# An antibody Fv meets a DUF1036 protein

The starting design is an antibody Fv that sits mostly on loops and strands of its target, a DUF1036 domain-containing protein from an unclassified Mesorhizobium. Every structure, gain and loss described here is a computational estimate, not a measurement.

Target: MWVAGENAKRRSCPSMECGIVGMLFYRETVIVYETDHEWSRITGYSNAGCYKGESTFVESGRNDCSKENGISNGKFAEWVRSDFLAPAKPPYEPEIEG

Starting design: VH: EVQLVQSGAEVKKPGESLNISCKASGYTFKYSDIAWVRQLPGKGLEWMGIIEVVGSSARYSPSFQGQVTISADKSISTAYLQWRSLKASDSAVYYCARGGKHGFGLALWGRGTLVTVSS VL: QSVLTQPPSVSGAPGQRVTISCAGSSSNIGGGKGVYWYQQLPGTAPKLLIYGNDKRPSGVPDRFSGSKSGTSASLAITGLQAEDEADYYCQSSDSSLNIPGVFGTGTKVTVL

Predicted complex (target, then binder):
């Protein structure tokens, strides 16, 4: 799958309430491992960087190491809104709405 | 060209409602994060809140939670900042701004909307 | 209400170096959060000057540089020019906040 939009957030769980780990770049490729409603999981489960109950990998939003924030046994996966993903390579320049 | 066009200056009285707009052009609106930033006369910048258009998800700083509503209409590529009841202390310039390729940095700004609330 | 503190003003003669501090805490700059800087010329909207602590958007001169150490960040302006007279704001996220950023208190740069 290709990232077809700018500002795609990588999140610790499939919800707008989940912590933001980072962003994806326009026209990069990702592997989709599963989907959950409007969300695509783009990584396996790995170390969430928990220290004193907080994830050091979360850049913005909630960062608690709890199941409510997608962190179980010190691990999470990264999720993106599926709206940002497409099966075909997007144009070199992002699409323009007139 | 990529731009954010804000609605014009407003002169209002305390207790009146207001809806100011921020129309996007030159990029895909559904991928946009639109922030609203207040600047009181002679004061600094205050981040009021942000909407992630793709999920229609608005978030607010604590000082503005419950004070304003941020929304978007994808069909006309427009974000809104709304008050149900203005106060004189709401007199300010209000900017909309968009993030892009620069992390959480706001790289694209509207020109601002001057709101004057006086008796 | 701002968790990022800047000096109210700094000044320098043309050609000199000035620096602007942005004092934060472990919940923002000290917690690995990125730092952003904005320039606001009189009567205009802010302009993104620095992102990701030390990176410049296209079109920003290399005499503007950012750095970060501990819980604080700094913007340096070398070769100070008259057109640099403006207000400057830092920005970072904070773990106590639900939005992706908060602005510093702002610094007026005066060119003597």
């Amino acid at each position: 799958m290709w990232v077809a939009g700018e500002n795609a957030k990588r999140r610790s769980c499939p919800s707008m309430e989940c912590g933001i780990v980072g962003m994806l770049f326009y026209r990069e490729t990702v592997i989709v491992y599963e989907t959950d409603h409007e969300w695509s999981r783009i990584t396996g489960y790995s170390n969430a960087g928990c220290y004193k109950g907080e994830s050091t990998f979360v850049e913005s939003g909630r960062n608690d190491c709890s199941k409510e924030n997608g962190i179980s046994n010190g691990k999470f996966a990264e999720w993106v809104r599926s709206d940002f993903l497409a099966p075909a390579k997007p144009p070199y320049e992002p699409e323009i709405e007139g | 060209e990529v731009q954010l066009v804000q609605s014009g200056a407003e002169v209002k009285k305390p207790g009146e409602s207001l809806n100011i707009s921020c129309k996007a052009s030159g990029y895909t609106f559904k991928y946009s994060d639109i922030a609203w930033v207040r600047q009181l006369p002679g004061k600094g910048l205050e981040w009021m809140g942000i909407i992630e258009v793709v999920g229609s998800s608005a978030r607010y700083s604590p000082s503005f939670q419950g004070q304003v509503t941020i929304s978007a209409d994808k069909s006309i590529s427009t974000a809104y900042l709304q008050w149900r009841s203005l106060k004189a202390s709401d007199s300010a310039v209000y900017y909309c701004a968009r993030g892009g390729k620069h992390g959480f940095g706001l790289a694209l700004w509207g020109r601002g909307t001057l709101v004057t609330v006086s008796s | 209400q701002s968790v990022l503190t800047q000096p109210p003003s700094v000044s320098g003669a043309p050609g000199q170096r000035v620096t602007i501090s942005c004092a934060g805490s472990s919940s923002n700059i000290g917690g690995g959060k990125g730092v952003y800087w904005y320039q606001q010329l009189p009567g205009t909207a802010p302009k993104l000057l620095i992102y990701g602590n030390d990176k410049r958007p296209s079109g920003v001169p290399d005499r503007f540089s950012g750095s970060k150490s501990g819980t604080s960040a700094s913007l340096a302006i070398t070769g100070l020019q008259a057109e640099d007279e403006a207000d400057y704001y830092c920005q970072s996220s904070d773990s106590s906040l639900n939005i992706p950023g908060v602005f510093g208190t702002g610094t007026k740069v005066t060119v003597l």

Binder residues carry HC (heavy chain) or LC (light chain), and unprefixed residues belong to the target. Numbering runs sequentially along each chain.

The heavy chain makes most of the contacts. In CDR-H1, HC Y31 rests on A4, G5 and F84, and HC D33 forms a salt bridge with K9. In CDR-H2, HC E52 pairs with R11, while HC V54 lies against R81, D83 and F84. CDR-H3 pairs HC R98 with E6 and sets HC F104 against I20, M23, E59 and S60. The light chain touches V58 and E59.

## The heavy-chain loops

Round 1 tries HC G55N/G100Q. HC G55 grazes M16 and R81, and the HC G100 backbone hydrogen-bonds to N7. Following these substitutions, the complex is predicted to be far less stable, and no reliable pose emerges. Glycine fits spaces and backbone angles that other residues cannot, which may matter at either site.

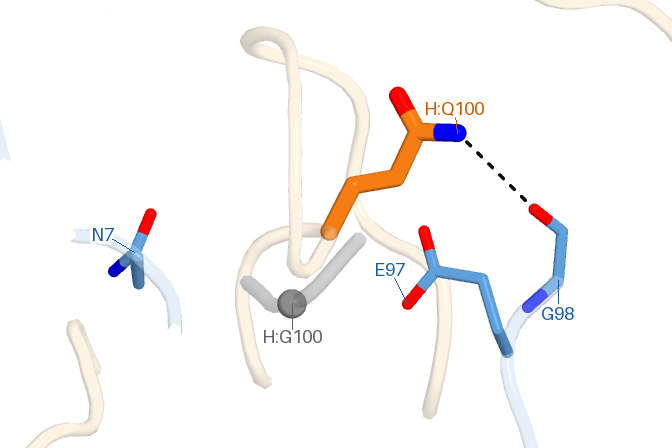
HC G100Q near target N7, E97 and G98, with the old side chain in gray, the new one in orange and target residues in blue. Each close-up shows one of several predicted models, with close polar atoms joined by dashes; the text counts only contacts that most of the models share.

Round 2, HC Y31K/R59S, replaces the tyrosine on A4, G5 and F84 and an arginine that bonds to the M16 backbone close to the like-charged R11. The prediction is a much worse binder, with no dependable placement. Any relief from charge repulsion may be outweighed by losing the ring or the hydrogen bond.

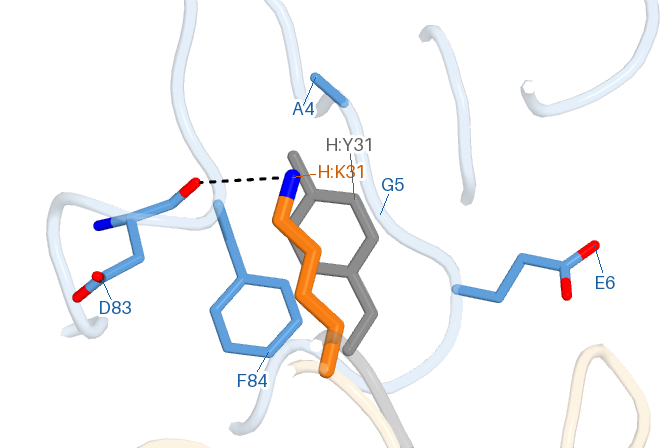
HC Y31K beside target A4, G5 and F84.

Round 3 brings HC D33S/K101P. The aspartate pairs with K9, and the lysine only brushes E6. With both applied, binding is expected to be greatly reduced. The pose is too uncertain to read, but serine cannot form the salt bridge, and proline could distort CDR-H3.

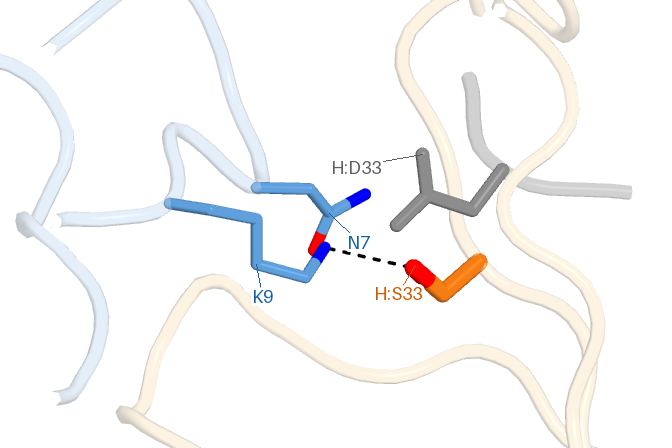
HC D33S with target N7 and K9.

Round 4 tests HC Y27R/K101N. Both old residues make glancing contact, HC Y27 with E95, I96 and E97, and HC K101 with E6. The computed verdict is stabilizing for binding, and this variant becomes the parent sequence, on which later substitutions are made.

HC R27 lies against Y92 and forms a salt bridge and a backbone hydrogen bond with E95. HC N101 touches E6 and bonds to the backbones of I96 and G98. Both now engage the target's acidic C-terminal tail, which offers arginine an opposite charge and asparagine accessible backbone groups. Either could account for the gain.

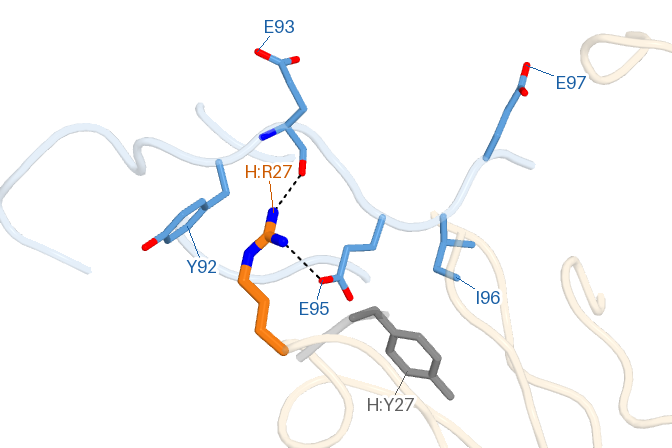
HC Y27R alongside target Y92, E93, E95, I96 and E97.

Round 5, HC R27M/Y31G, swaps out the arginine on E95 and the tyrosine on A4, G5 and F84. The modelled complex is far less stable afterward. HC M27 merely skims I96 and E97, HC G31 offers only a backbone bond to N7, and HC R59 loses its bond to M16. Giving up both a charge pair and ring packing probably explains the drop.

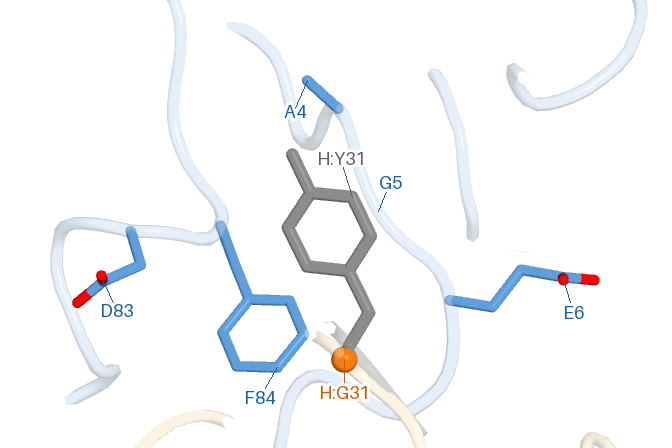
HC Y31G near target A4, G5 and F84.

Round 6 makes HC D33E/G100S, lengthening the acid paired with K9 and enlarging a glycine that lightly touches N7, M23, I96 and G98. This is predicted to be a much worse binder. HC E33 still reaches K9, but two other salt bridges in the parent sequence vanish, HC E52 to K9 and HC R98 to E6. Even small additions of bulk seem able to upset this network.

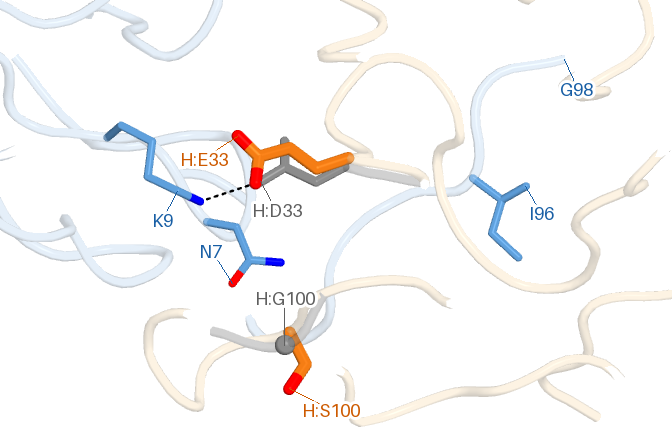
HC D33E/G100S with target N7, K9, I96 and G98.

## Around M16, K9 and the tail

Round 7 combines HC G55K with LC S58D. The glycine sits at the edge of M16 and R81, while the serine hydrogen-bonds to E97 through backbone and side chain. With these applied, predicted binding falls sharply, and no convincing pose remains. Repulsion is plausible at both sites, with lysine near R81 and aspartate near E97.

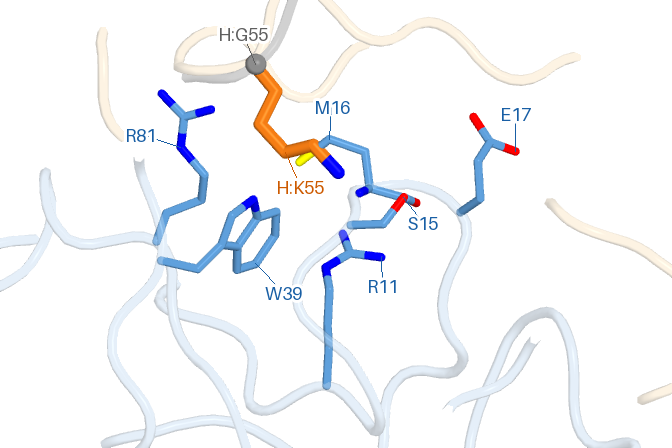
HC G55K, laid onto the parent's pose, near target R11, M16 and R81.

Round 8, HC D33F/F104M, changes the aspartate on K9 and the phenylalanine on I20, M23, E59 and S60. The pair is computed to be strongly destabilizing, leaving the binding geometry unresolved. Phenylalanine cannot balance the charge of K9, and flexible methionine may cover the hydrophobic patch less well than a ring.

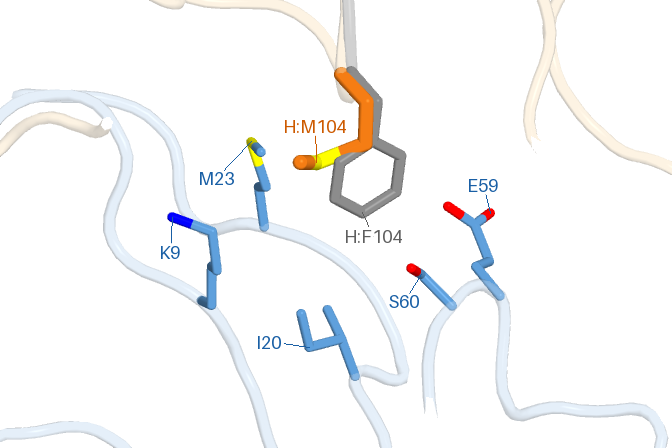
HC F104M, overlaid on the parent's pose, with target I20, M23, E59 and S60.

Round 9 tries HC T28F/G55N. HC T28 rests on E95 and hydrogen-bonds to it, while HC G55 just reaches M16 and R81. Following the change, the complex is expected to be far less stable, with no trustworthy pose. Losing the threonine hydroxyl could matter, although HC G55N also appears in round 1 and is equally suspect.

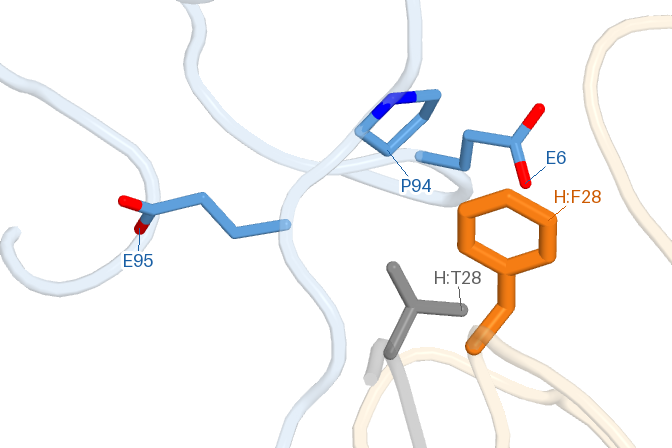
HC T28F beside target E6, P94 and E95.

Round 10 pairs HC D33G with LC S95T, altering the partner of K9 and a serine that grazes N63. The result is a much worse predicted binder that cannot be placed with confidence. The missing charge seems the likelier cause, since the light-chain substitution is conservative and peripheral.

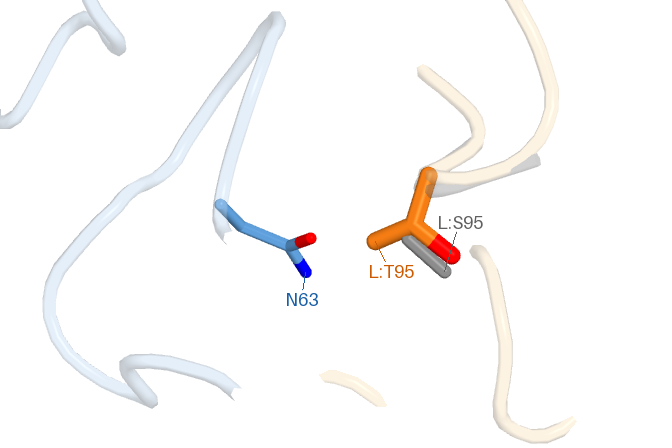
LC S95T, laid onto the parent's pose, next to target N63.

## CDR-H3 and its neighbors

Round 11 is HC R98K/N101M. HC R98 pairs with E6 and leans on I96, and HC N101 bonds to the tail backbone at I96 and G98. With both substitutions in place, modelled binding is reduced. HC K98 keeps the salt bridge and HC M101 still touches E6, but neither holds the tail, suggesting that those tail contacts contribute.

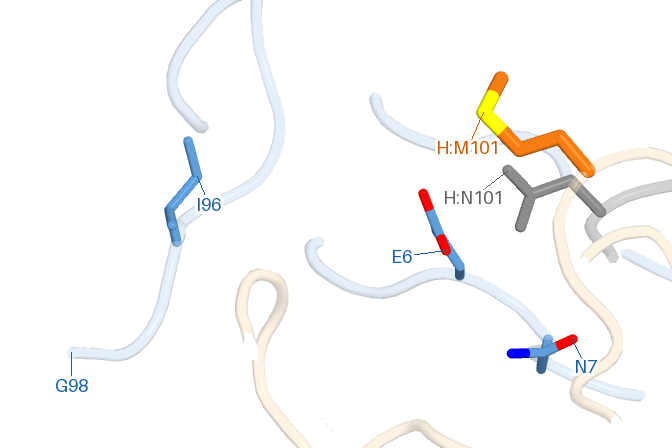
HC N101M among target E6, N7, I96 and G98.

Round 12, HC N101P/H102D, changes the same asparagine and a histidine that touches F25 and shares a backbone hydrogen bond with G98. The predicted effect is destabilizing. HC P101 makes no lasting contact, HC D102 only brushes M23, and HC R98 loses its bridge to E6, though HC R27 now touches that residue. Proline has no backbone NH to donate, and aspartate may repel the acidic tail.

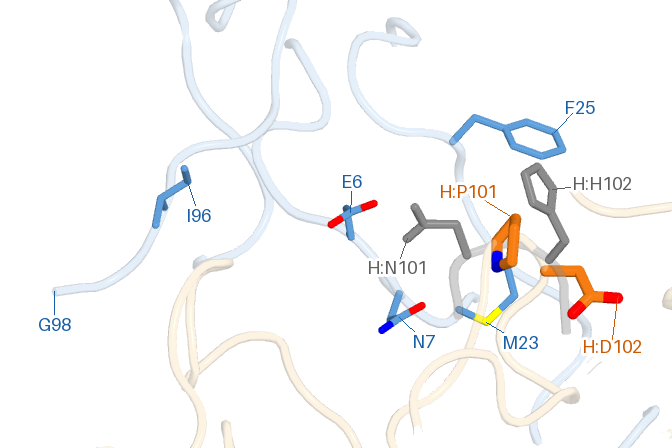
HC N101P/H102D with target E6, M23, F25, I96 and G98.

Round 13 tests HC Y31S/E52K. The tyrosine covers A4, G5 and F84, and the glutamate bridges K9 and R11 while touching M16. After these substitutions, the computed complex is far less stable and has no reliable pose. A lysine facing two positive side chains is a likely liability, as is the missing ring.

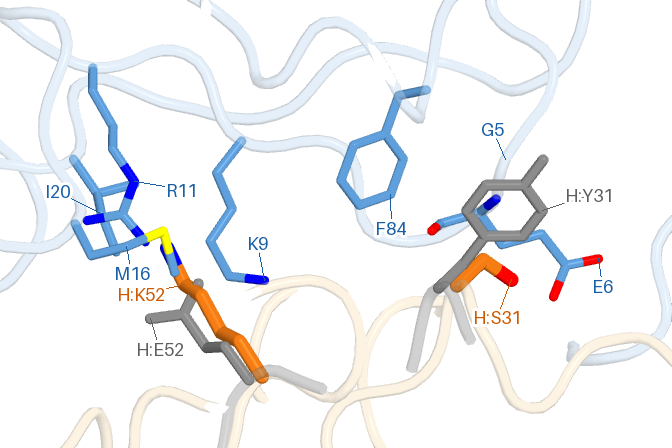
HC Y31S/E52K, overlaid on the parent's pose, with target G5, K9, R11, M16 and F84.

Round 14 joins HC G103F with LC Y36F. The glycine scarcely reaches M23, and the tyrosine has no consistent target contact. The prediction is a better binder, and both substitutions enter the parent sequence.

HC F103 spreads across I20, G22, M23 and E59, while LC F36 only grazes G98. Elsewhere, HC D33 gains a hydrogen bond to N7, and HC R59 loses both its bond to M16 and its unfavorable closeness to R11. Burying a largely nonpolar patch under the new ring is the most evident explanation, though neither substitution is tested alone.

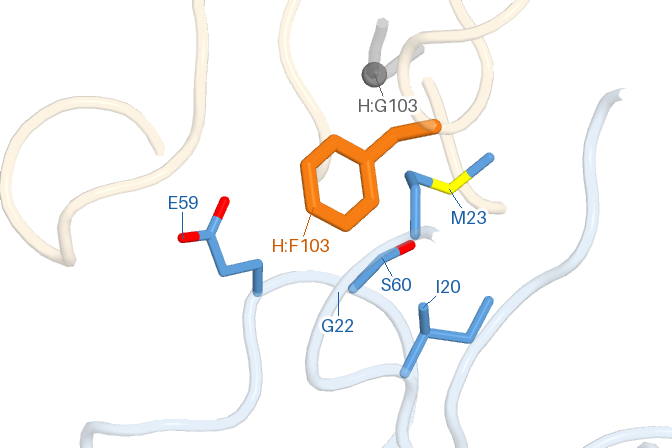
HC G103F beside target I20, G22, M23 and E59.

## From R81 across to E6

Round 15 combines HC G55D with LC S93L. Both old residues touch lightly, the glycine at M16 and R81 and the serine at E59 and S60. With these applied, binding is expected to weaken. HC D55 rests on M16 without pairing with R81, LC L93 skims E59, and HC V54 loses its backbone bond to R81. Neutral, positive and negative replacements for HC G55 have all accompanied losses, hinting that loop shape matters more than charge.

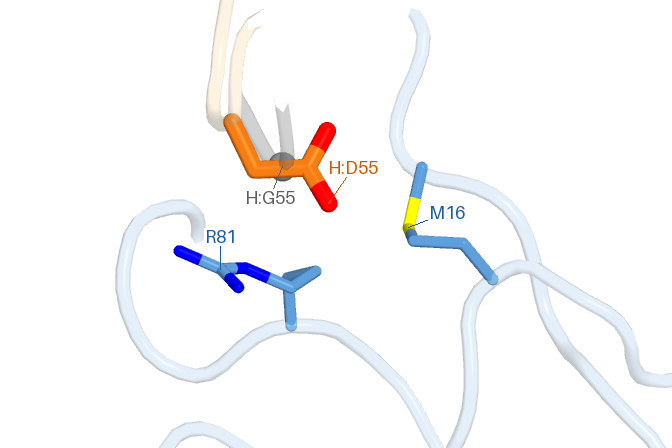
HC G55D with target M16 and R81.

Round 16 makes HC G99N/N101R. HC G99 has no steady partner, while HC N101 touches E95 and bonds to the backbones of I96 and G98. The modelled verdict is destabilizing for binding. HC N99 gains a bond to N7, and HC R101 contacts E6, Y26 and P94 while still bonding to I96. However, HC positions 101 and 102 both lose their bonds to G98, and the new contacts apparently do not compensate.

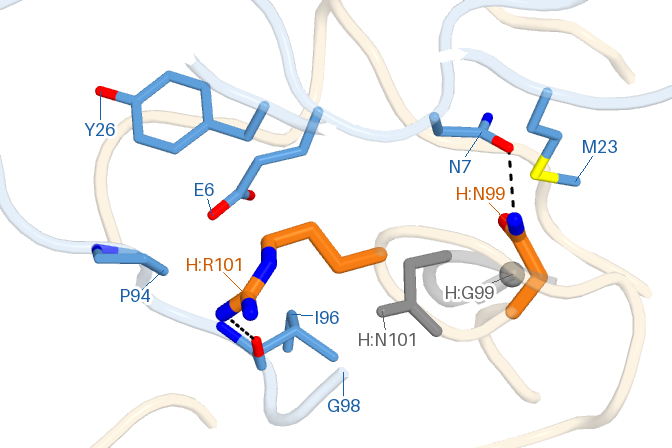
HC G99N/N101R among target E6, N7, Y26, P94, I96 and G98.

Round 17, HC Y31R/F103L, replaces two rings. HC Y31 lies on G5 and F84 and bonds to N7 and the D83 backbone, while HC F103 covers I20, G22, M23 and E59. Following the swap, the complex is predicted to be less stable. HC R31 keeps all but the D83 bond, HC L103 trades G22 for K9, and HC H102 loses its backbone bond to G98. Flat rings may simply fit these glycine-containing surfaces better.

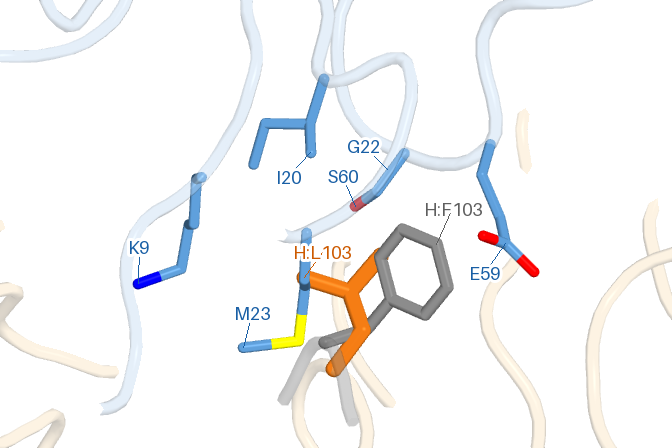
HC F103L near target K9, I20, G22, M23 and E59.

Round 18 tries HC R27F/R98H. Both arginines form salt bridges with E6, and HC R27 also pairs with E93, touches I96 and bonds to the P94 backbone. The variant is computed to be a much worse binder. HC F27 hardly reaches I96 and E97, and HC H98 has no lasting contact. The pose shifts, giving HC T28 and HC K30 contacts with the tail while HC V2 leaves I96 and HC H102 loses its G98 bond. Removing positive charge beside this acidic region is the likely cause.

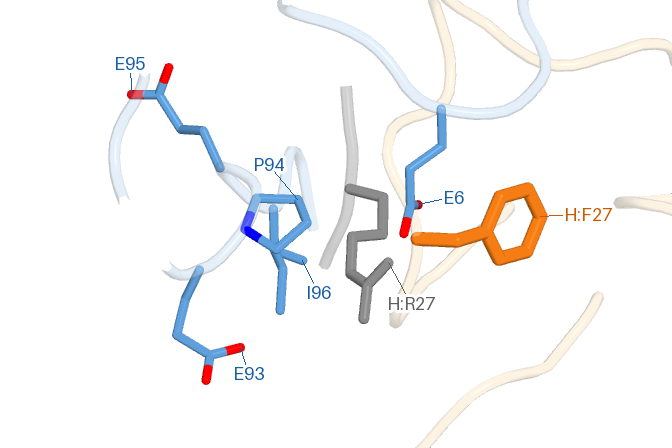
HC R27F with target E6, E93, P94, E95 and I96.

## What this target asks of a binder

The best design comes from round 14 and carries HC Y27R/K101N/G103F with LC Y36F. It is predicted to bind far better than the starting design, with moderate confidence in the modelled interface.

Final design: VH: EVQLVQSGAEVKKPGESLNISCKASGRTFKYSDIAWVRQLPGKGLEWMGIIEVVGSSARYSPSFQGQVTISADKSISTAYLQWRSLKASDSAVYYCARGGNHFFGLALWGRGTLVTVSS VL: QSVLTQPPSVSGAPGQRVTISCAGSSSNIGGGKGVFWYQQLPGTAPKLLIYGNDKRPSGVPDRFSGSKSGTSASLAITGLQAEDEADYYCQSSDSSLNIPGVFGTGTKVTVL

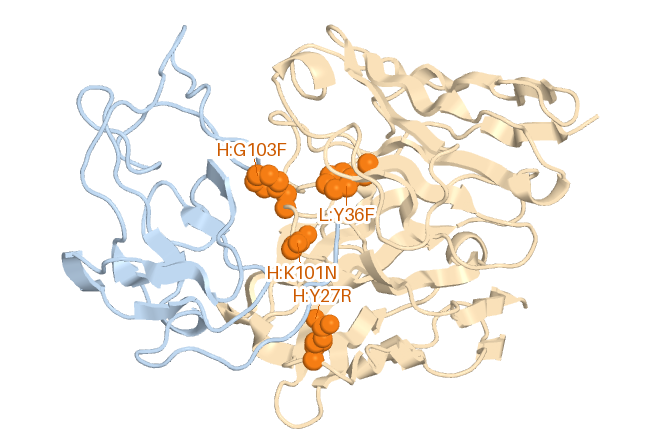
The whole final complex, with the target in pale blue, the binder in pale orange and side chains that differ from the start as orange spheres.

Because substitutions come in pairs, preferences at single positions are inferences. Around E6 and the acidic tail, the predictions favor positive charge and backbone hydrogen bonding: arginines at HC 27 and HC 98, asparagine at HC 101, and a CDR-H3 shape that keeps HC H102 bonded to G98. LC S58 adds a neutral hydrogen-bond partner for E97. The basic K9 and R11 call for acids, HC D33 and HC E52, with the shorter aspartate apparently preferred at HC 33.

For packing, the predictions favor aromatic rings: HC Y31 on G5 and F84, HC F103 across I20, G22 and M23, and HC F104 against K9 and I20. HC V54 supplies a compact hydrophobic contact beside R81 and F84, and glycine appears best kept at HC 55 and HC 100. The changes to avoid, on these predictions, are those that bring like charges together, strip away the rings, put proline at HC 101, or trade the tail's backbone hydrogen bonds for extra side-chain contact.